The target was the DUF4811 domain-containing protein from Oenococcus oeni: SQTLLIADTHYHWGTELKVISSKKTIYPLVNFPGSNHILVYQNINQGKEQKQIYVYKGSTQSHKSQTTYSNGITVKLLINQSQKNASRIKSVSQYRYTNKADQILFAGIINNHQIKKNTVSFVLPRNWFVISKTN

The starting binder was a 121-residue nanobody: QVQLQESGGGLVQAGGSLRLSCTYSGQSFSRYDMGWFRQAPGKERETVATISPRGDIKQYADAVKGRFTISRDNAKDTVYLEMNSLKPEDTAVYYCASIGLSDFEDLKINWGQGTQVTVSS

Co-folded model of the target and the binder:
């Protein structure tokens, strides 16, 4: 078990990198004049920790906002993109065992060595801006 | 009354550098996002760079990424655009803007008068 733990920890032995992505169209909570749109950004202090949030709508038919928090994820902002609609792409990557035998072999020690990266990319057309809440 | 005054434009040869400045007169500069925009003749105004109130988010158009740097000095109520490796296609009137957003819905934008940047080949 110690040898398997070292091998998994340093080399991700018996695994491959798997990325699972989903893409959703997002809509502005507020608009600029002139057909421009806003992705709302806010810095929030929580004790001594700072976190960032991004606020938008998931549908044109709902007044309810949706929020992406920066805690535990990497957020990327891609502006002036050629696509028609703004989108939010969530990507989760982790090492996964390539066969059933390895999955069983590492099952008893794996809980300390699964690596999971979460990335959210906001892909924003030319007429979208990231603007901070003033108050 | 908020007013924005751009300066630092002019004529420069390709490969050269310019530094634009924009002074903000009004209250609460440090609460607003600031931006630089540009408009070439016959084209629509486009985003060049934006900067959040604390400077923790800076955005650049792909065409200027790596060549332009936006910054702000909240003690002087001033925002800057450092333009390096200038190309003829950077020729435009450059506008400074302040952008305020209250209560997730009350948006107010103030534009400067613009400063001409001309990059000769």
């Amino acid at each position: 078990s110690q040898t398997l733990l070292i091998a998994d920890t340093h080399y991700h032995w018996g695994t491959e990198l798997k990325v699972i992505s989903s893409k959703k169209t997002i809509y502005p909570l507020v608009n600029f004049p002139g057909s421009n749109h806003i992705l709302v950004y806010q810095n929030i202090n929580q004790g001594k920790e700072q976190k960032q949030i991004y606020v938008y709508k998931g549908s044109t038919q709902s007044h309810k906002s949706q929020t992406t928090y920066s805690n535990g994820i990497t957020v990327k902002l891609l502006i002036n993109q050629s696509q028609k609609n703004a989108s939010r792409i969530k990507s989760v990557s982790q090492y996964r065992y390539t066969n059933k035998a390895d999955q069983i072999l590492f099952a008893g020690i794996i809980n300390n060595h699964q690596i999971k990266k979460n990335t959210v990319s906001f892909v924003l057309p030319r007429n979208w801006f990231v603007i901070s809440k003033t108050n | 009354q908020v007013q924005l005054q751009e300066s630092g434009g002019g004529l420069v040869q390709a490969g050269g550098s310019l530094r634009l400045s924009c002074t903000y007169s009004g209250q609460s500069f440090s609460r607003y996002d600031m931006g630089w925009f540009r408009q070439a003749p016959g084209k629509e105004r486009e985003t060049v760079a934006t900067i959040s109130p604390r400077g923790d988010i800076k955005q650049y158009a792909d065409a200027v990424k790596g060549r332009f740097t936006i910054s702000r000095d909240n003690a002087k109520d001033t925002v800057y655009l450092e333009m390096n490796s200038l190309k003829p296609e950077d020729t435009a009137v450059y506008y400074c803007a302040s952008i305020g957003l209250s209560d997730f819905e009350d948006l107010k934008i103030n534009w400067g008068q613009g400063t001409q940047v001309t990059v000769s080949s």

The site combined hydrophobic strand residues of the target, including Phe32, Val40, Tyr41 and Phe129 to Ile131, with its polar stretch from Ser132 to Thr134. All three of the nanobody's CDR loops made contact. Numbering is sequential along each chain and follows no antibody scheme. Every structure and outcome here was computed, and none was measured in an assay.

## Round 1: D56W+L107H

Binder Asp56, in CDR2, had hydrogen-bonded to target Tyr41, while Leu107, in CDR3, lay against target Phe32 and Ile38. The model's output for D56W+L107H was impaired binding relative to the start.

The tryptophan only grazed target Gln50, and the histidine target Pro33. Losing either the hydrogen bond or the hydrophobic packing could explain the result, and both substitutions were dropped.

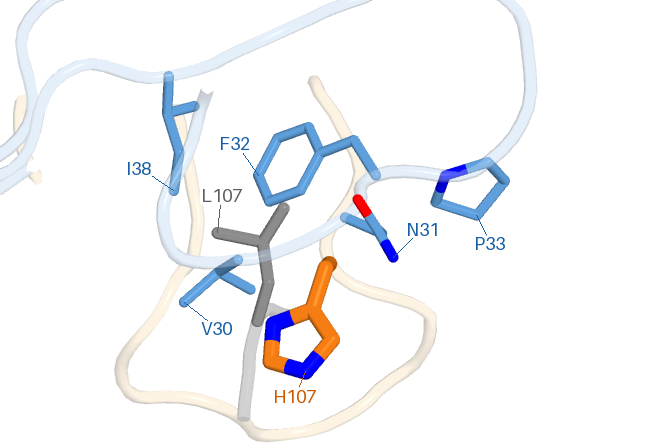
L107H is shown beside target Val30 to Pro33 and Ile38, with the old side chain gray, the new one orange and target residues blue. The close-ups each come from a single predicted structure, whose polar contacts are dashed; the description keeps to bonds found in a majority of the models.

## Round 2: I109L

Binder Ile109, in CDR3, had rested on target Phe32. By the model's reckoning, the I109L variant was a stronger binder than the start, and it became the best design so far.

The leucine met target Pro33 instead, while binder Phe104 gained target Gln42 and binder Leu107 gained target Val30. Moving the side chain's branch point probably let the loop settle more snugly.

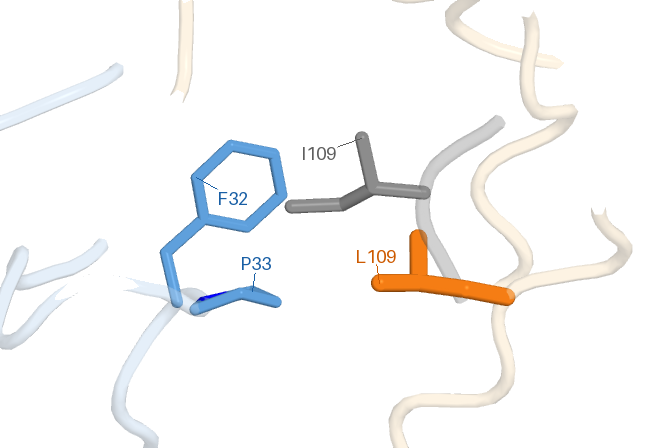
I109L is shown with target Phe32 and Pro33.

## Round 3: L101V+S102P

In CDR3, Leu101 had touched target Val40 and Ile131 and hydrogen-bonded through its backbone to target Thr134. Binder Ser102 had no consistent partner. With L101V+S102P made, recognition of the target was predicted to improve, and both were kept.

The valine preserved the backbone bonds and lay against target Val40 and Lys133, while the proline brushed target Lys133 and Thr134. A more compact side chain or a stiffer loop may have helped, but neither substitution was tested alone.

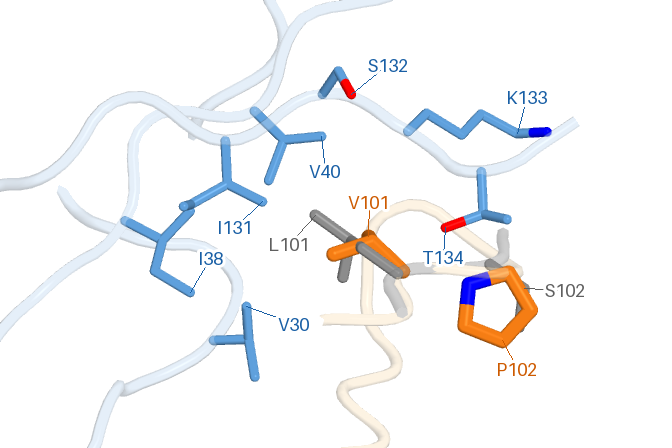
L101V+S102P is shown with target Val40 and Ile131 to Thr134.

## Round 4: Y32F+I99P

Binder Tyr32, in CDR1, had contacted target Thr134, and Ile99, in CDR3, had contacted target Phe32 and Ile131. The takeaway for Y32F+I99P was that predicted binding deteriorated sharply, and the pair was discarded.

The binder could not be placed reliably, so its new contacts were unknown. Proline may have distorted the base of CDR3, although the missing tyrosine hydroxyl could also have mattered.

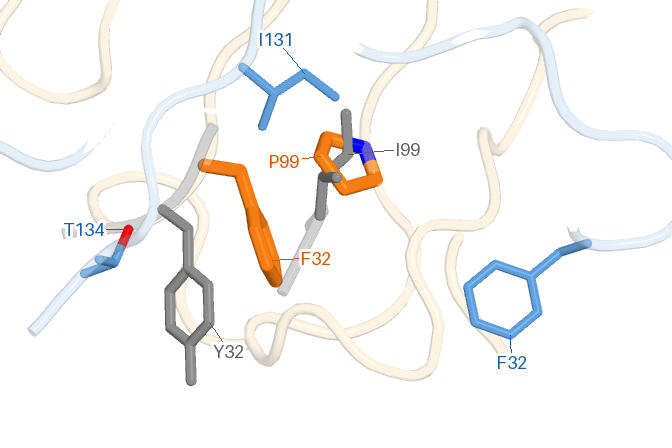
Y32F+I99P is shown with target Phe32, Ile131 and Thr134.

## Round 5: K58P

Binder Lys58, in CDR2, had made no lasting contact with the target. Provided K58P was present, the binder's hold was expected to tighten, so it was carried forward.

The proline also stayed off the target. Binder Trp111 gained target Pro33, while packing against target Ser132 and Tyr41 diminished. These contacts did not clearly explain the gain, which may have come from the shape of the backbone.

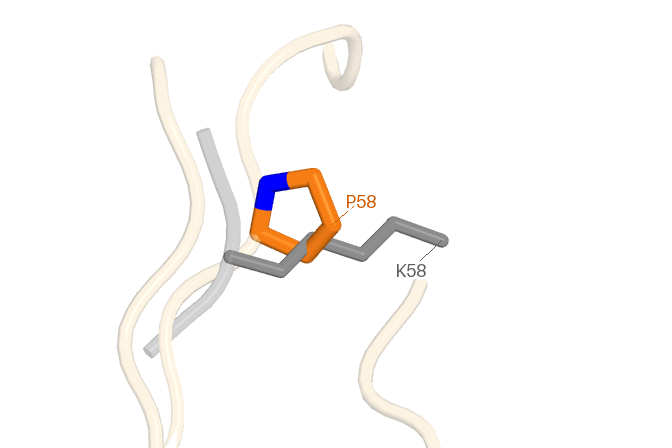
K58P is shown with no target residue near enough to draw.

## Round 6: I57L

Binder Ile57, in CDR2, by now only skimmed target Tyr41. Introducing I57L left predicted affinity about unchanged, and isoleucine stayed.

The leucine reached target Val130, and other binder residues picked up target Ser132 and Phe32. Additional contacts did not by themselves make a better design.

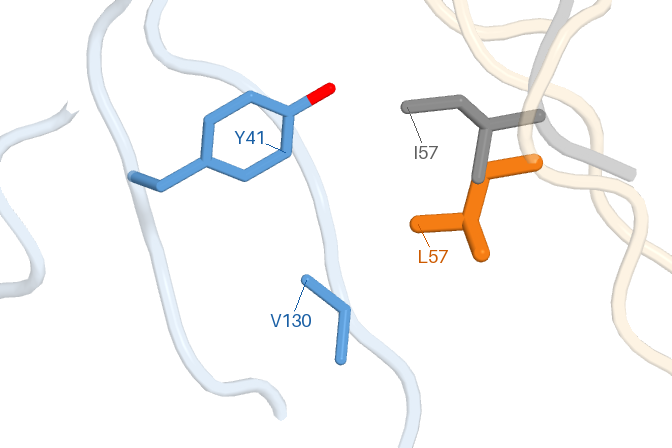
I57L is shown with target Tyr41 and Val130.

## Round 7: S28G

Binder Ser28, in CDR1, had no regular partner on the target. For S28G, the model returned essentially unaltered binding, and the substitution was not adopted.

Glycine found no partner either, consistent with a position outside the interface.

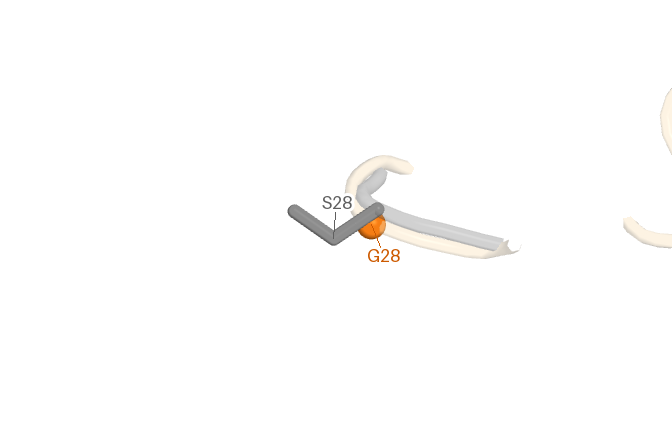
S28G is shown with no target residue within drawing distance.

## Round 8: I99L

Binder Ile99 had sat against target Phe32 and Ile131. The model judged the I99L variant a weaker binder than the best design so far, and it was set aside.

Leucine kept target Phe32 but lost Ile131, and binder Trp111 came away from target Pro33. The position seemed to need isoleucine's particular shape, which would also fit the proline result. The same swap had helped at binder position 109, so the preference was local.

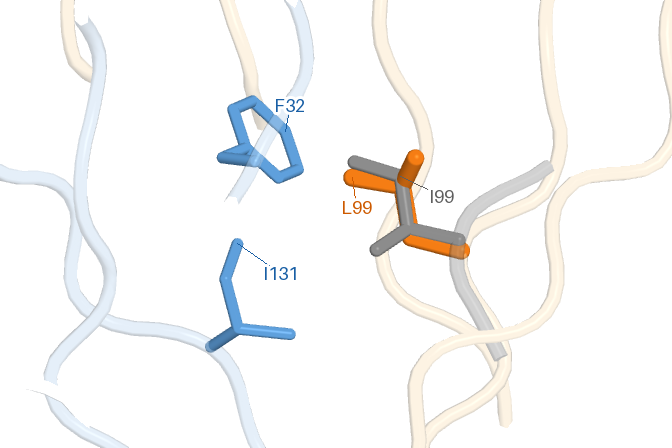
I99L is shown with target Phe32 and Ile131.

## Round 9: E105P

Binder Glu105, in CDR3, had leaned on target Leu29. With E105P in place, recognition was predicted to deteriorate, so glutamate remained.

Proline still touched target Leu29, but neighbouring binder Phe104 traded target Gln42 for Leu29, and binder Leu107 gained target Ile38. The ring may have forced the loop into a less suitable shape.

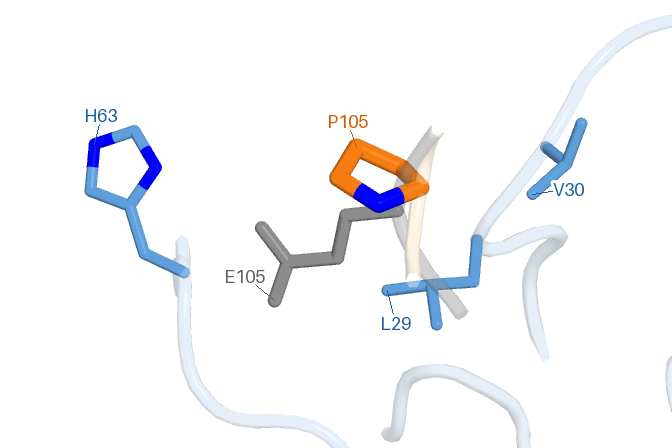
E105P is shown with target Leu29, Val30 and His63.

## Round 10: S52T+L109E

Binder Ser52, in CDR2, had lightly touched target Tyr41, and binder Leu109 had rested on target Pro33. The computed verdict on S52T+L109E was that binding deteriorated greatly, and neither was kept.

The threonine packed against target Tyr41 and the glutamate stayed at target Pro33, which binder Trp111 lost. Placing a charge on this nonpolar patch was a plausible cause, although the threonine's share could not be separated.

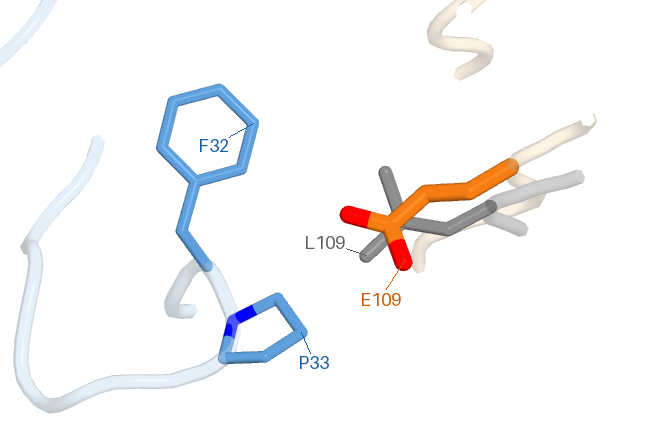
L109E is shown with target Phe32 and Pro33.

## Round 11: D33W

Binder Asp33, in CDR1, had touched target Ile131 and hydrogen-bonded to target Ser132, including its backbone. With D33W present, the modelled hold on the target tightened, making this the best design so far.

Tryptophan kept target Ile131 and a hydrogen bond to Ser132 while extending to Tyr41. Binder Thr50 and Leu109 also gained target Phe32, although binder Ile99 lost target Ile131. The indole probably suited this spot because it could cover nonpolar surface and still donate a hydrogen bond.

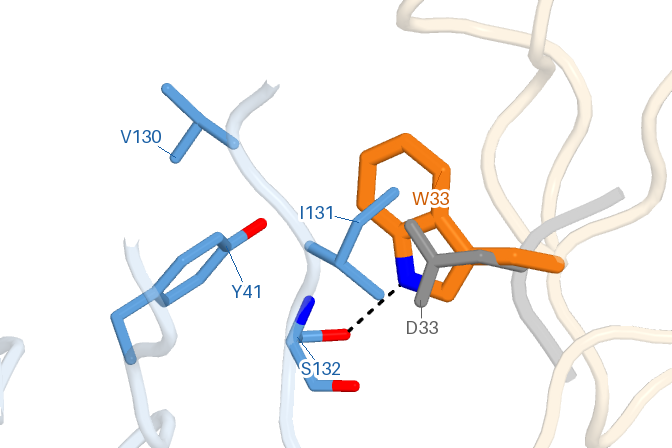
D33W is shown with target Tyr41 and Val130 to Ser132.

## Round 12: W33D+D106N

Binder Trp33 had spanned target Tyr41, Ile131 and Ser132, while Asp106, in CDR3, just reached target Val30. Introducing W33D+D106N decreased predicted affinity, and the pair was rejected.

The restored aspartate hydrogen-bonded to target Ser132 but missed Tyr41, and the asparagine remained marginal at target Val30. Given the previous round, removing tryptophan was probably enough to explain the decline.

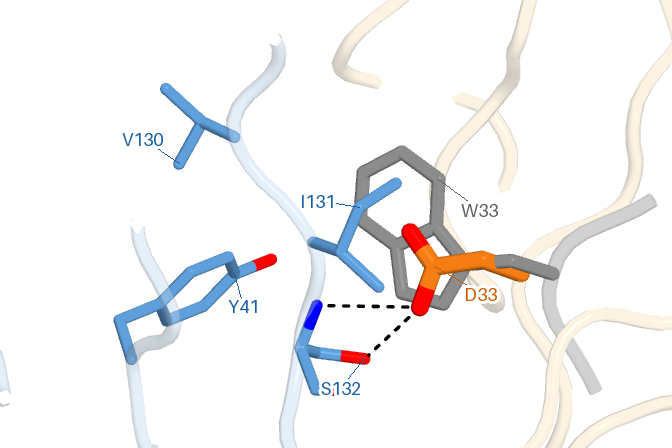
W33D is shown with target Tyr41 and Val130 to Ser132.

## Round 13: T50R

Binder Thr50, in CDR2, had nestled against target Phe32 and Ile131. The model reported impaired binding for T50R, so threonine was retained.

Arginine instead hydrogen-bonded to target Asn36 and touched Phe129. Binder Trp33 lost target Tyr41 and its bond to Ser132, and binder Lys65 came near the like-charged target Arg126. The long side chain apparently did not fit and shifted the surrounding interface.

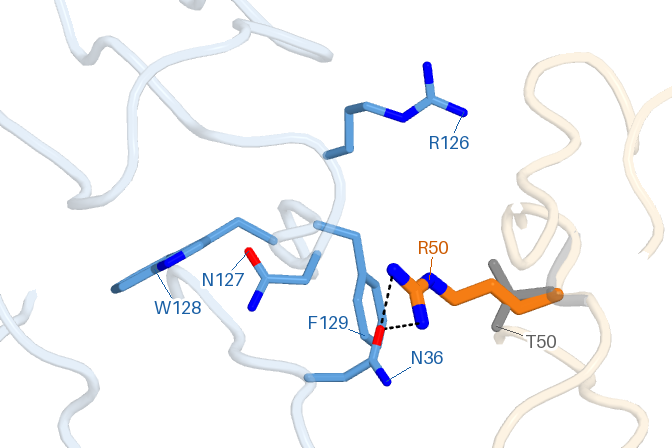
T50R is shown with target Asn36 and Arg126 to Phe129, the old binder overlaid on the new pose.

## Round 14: Y32R+V101R

Binder Tyr32 had lain against target Thr134, while binder Val101 touched target Val40 and Lys133 and made backbone hydrogen bonds to Thr134. By the model's estimate, Y32R+V101R gave a far weaker binder than the best design so far, and it was dropped.

Both arginines merely grazed target Thr134, and the backbone bonds from position 101 disappeared. Bulk and positive charge near target Lys133 may have dislodged the loop, but neither substitution could be blamed alone.

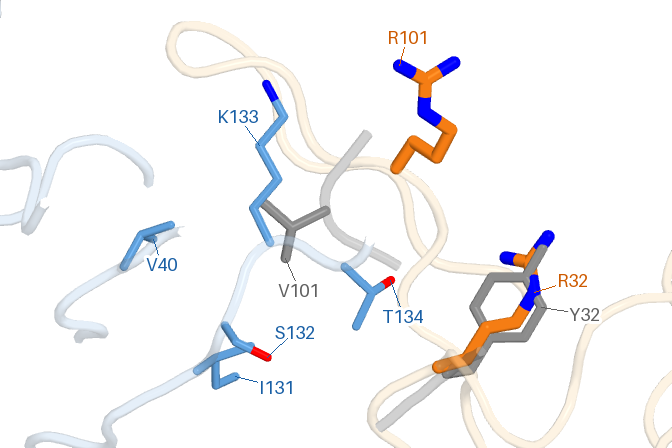
Y32R+V101R is shown with target Val40 and Ile131 to Thr134.

## Round 15: E105M

Binder Glu105 had still been resting on target Leu29. With E105M made, recognition was expected to continue much as before, and the substitution was not taken up.

Methionine made the same contact. The charge therefore seemed dispensable, suggesting that proline's earlier cost came from constraining the backbone.

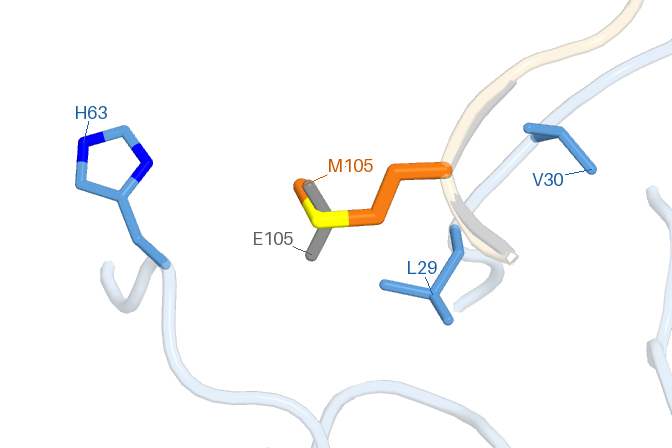
E105M is shown with target Leu29, Val30 and His63.

## The resulting design and the target's preferences

The best design overall carried D33W+K58P+L101V+S102P+I109L. Its interface was confidently modelled, and it was predicted to bind far better than the start: QVQLQESGGGLVQAGGSLRLSCTYSGQSFSRYWMGWFRQAPGKERETVATISPRGDIPQYADAVKGRFTISRDNAKDTVYLEMNSLKPEDTAVYYCASIGVPDFEDLKLNWGQGTQVTVSS

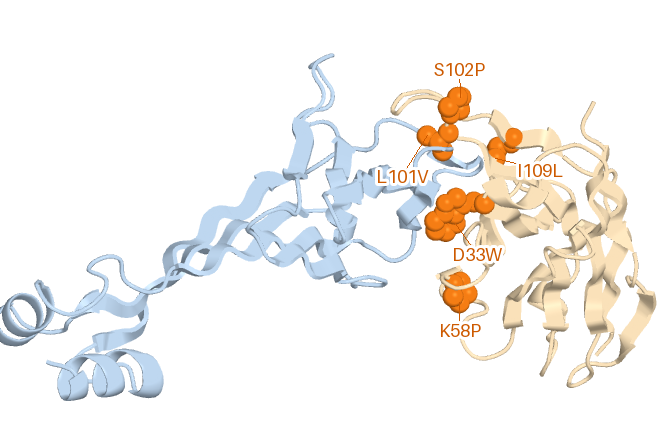
The whole complex is shown with the target pale blue, the binder pale orange and the side chains changed from the start as orange spheres.

The predictions favored well-fitted, uncharged side chains around target Phe32 and Pro33: binder Thr50, Ile99, Leu107 and Leu109, supported by framework Phe37, Thr47 and Trp111. Shape mattered, with isoleucine preferred at 99 and leucine at 109. At binder position 33, they favored tryptophan bridging target Tyr41, Ile131 and Ser132.

The favored CDR3 paired Val101 with Pro102 and kept the backbone hydrogen bonds to target Thr134. Binder Phe104 lay against target Val40 and Val55, binder Gln59 bonded to the backbone of target Val130, and binder Asp62 formed a salt bridge with target Arg126, although these positions were never varied. Binder positions 28, 57 and 105 each tolerated a substitution without predicted gain.

The predictions argued against arginine at binder position 50 and, on evidence from paired substitutions only, against charges at 101 or 109 and replacement of binder Tyr32, Asp56 or Leu107. Proline depended on its place in the binder: it was favored at 58, disfavored at 105, and part of a strongly disfavored pair at 99.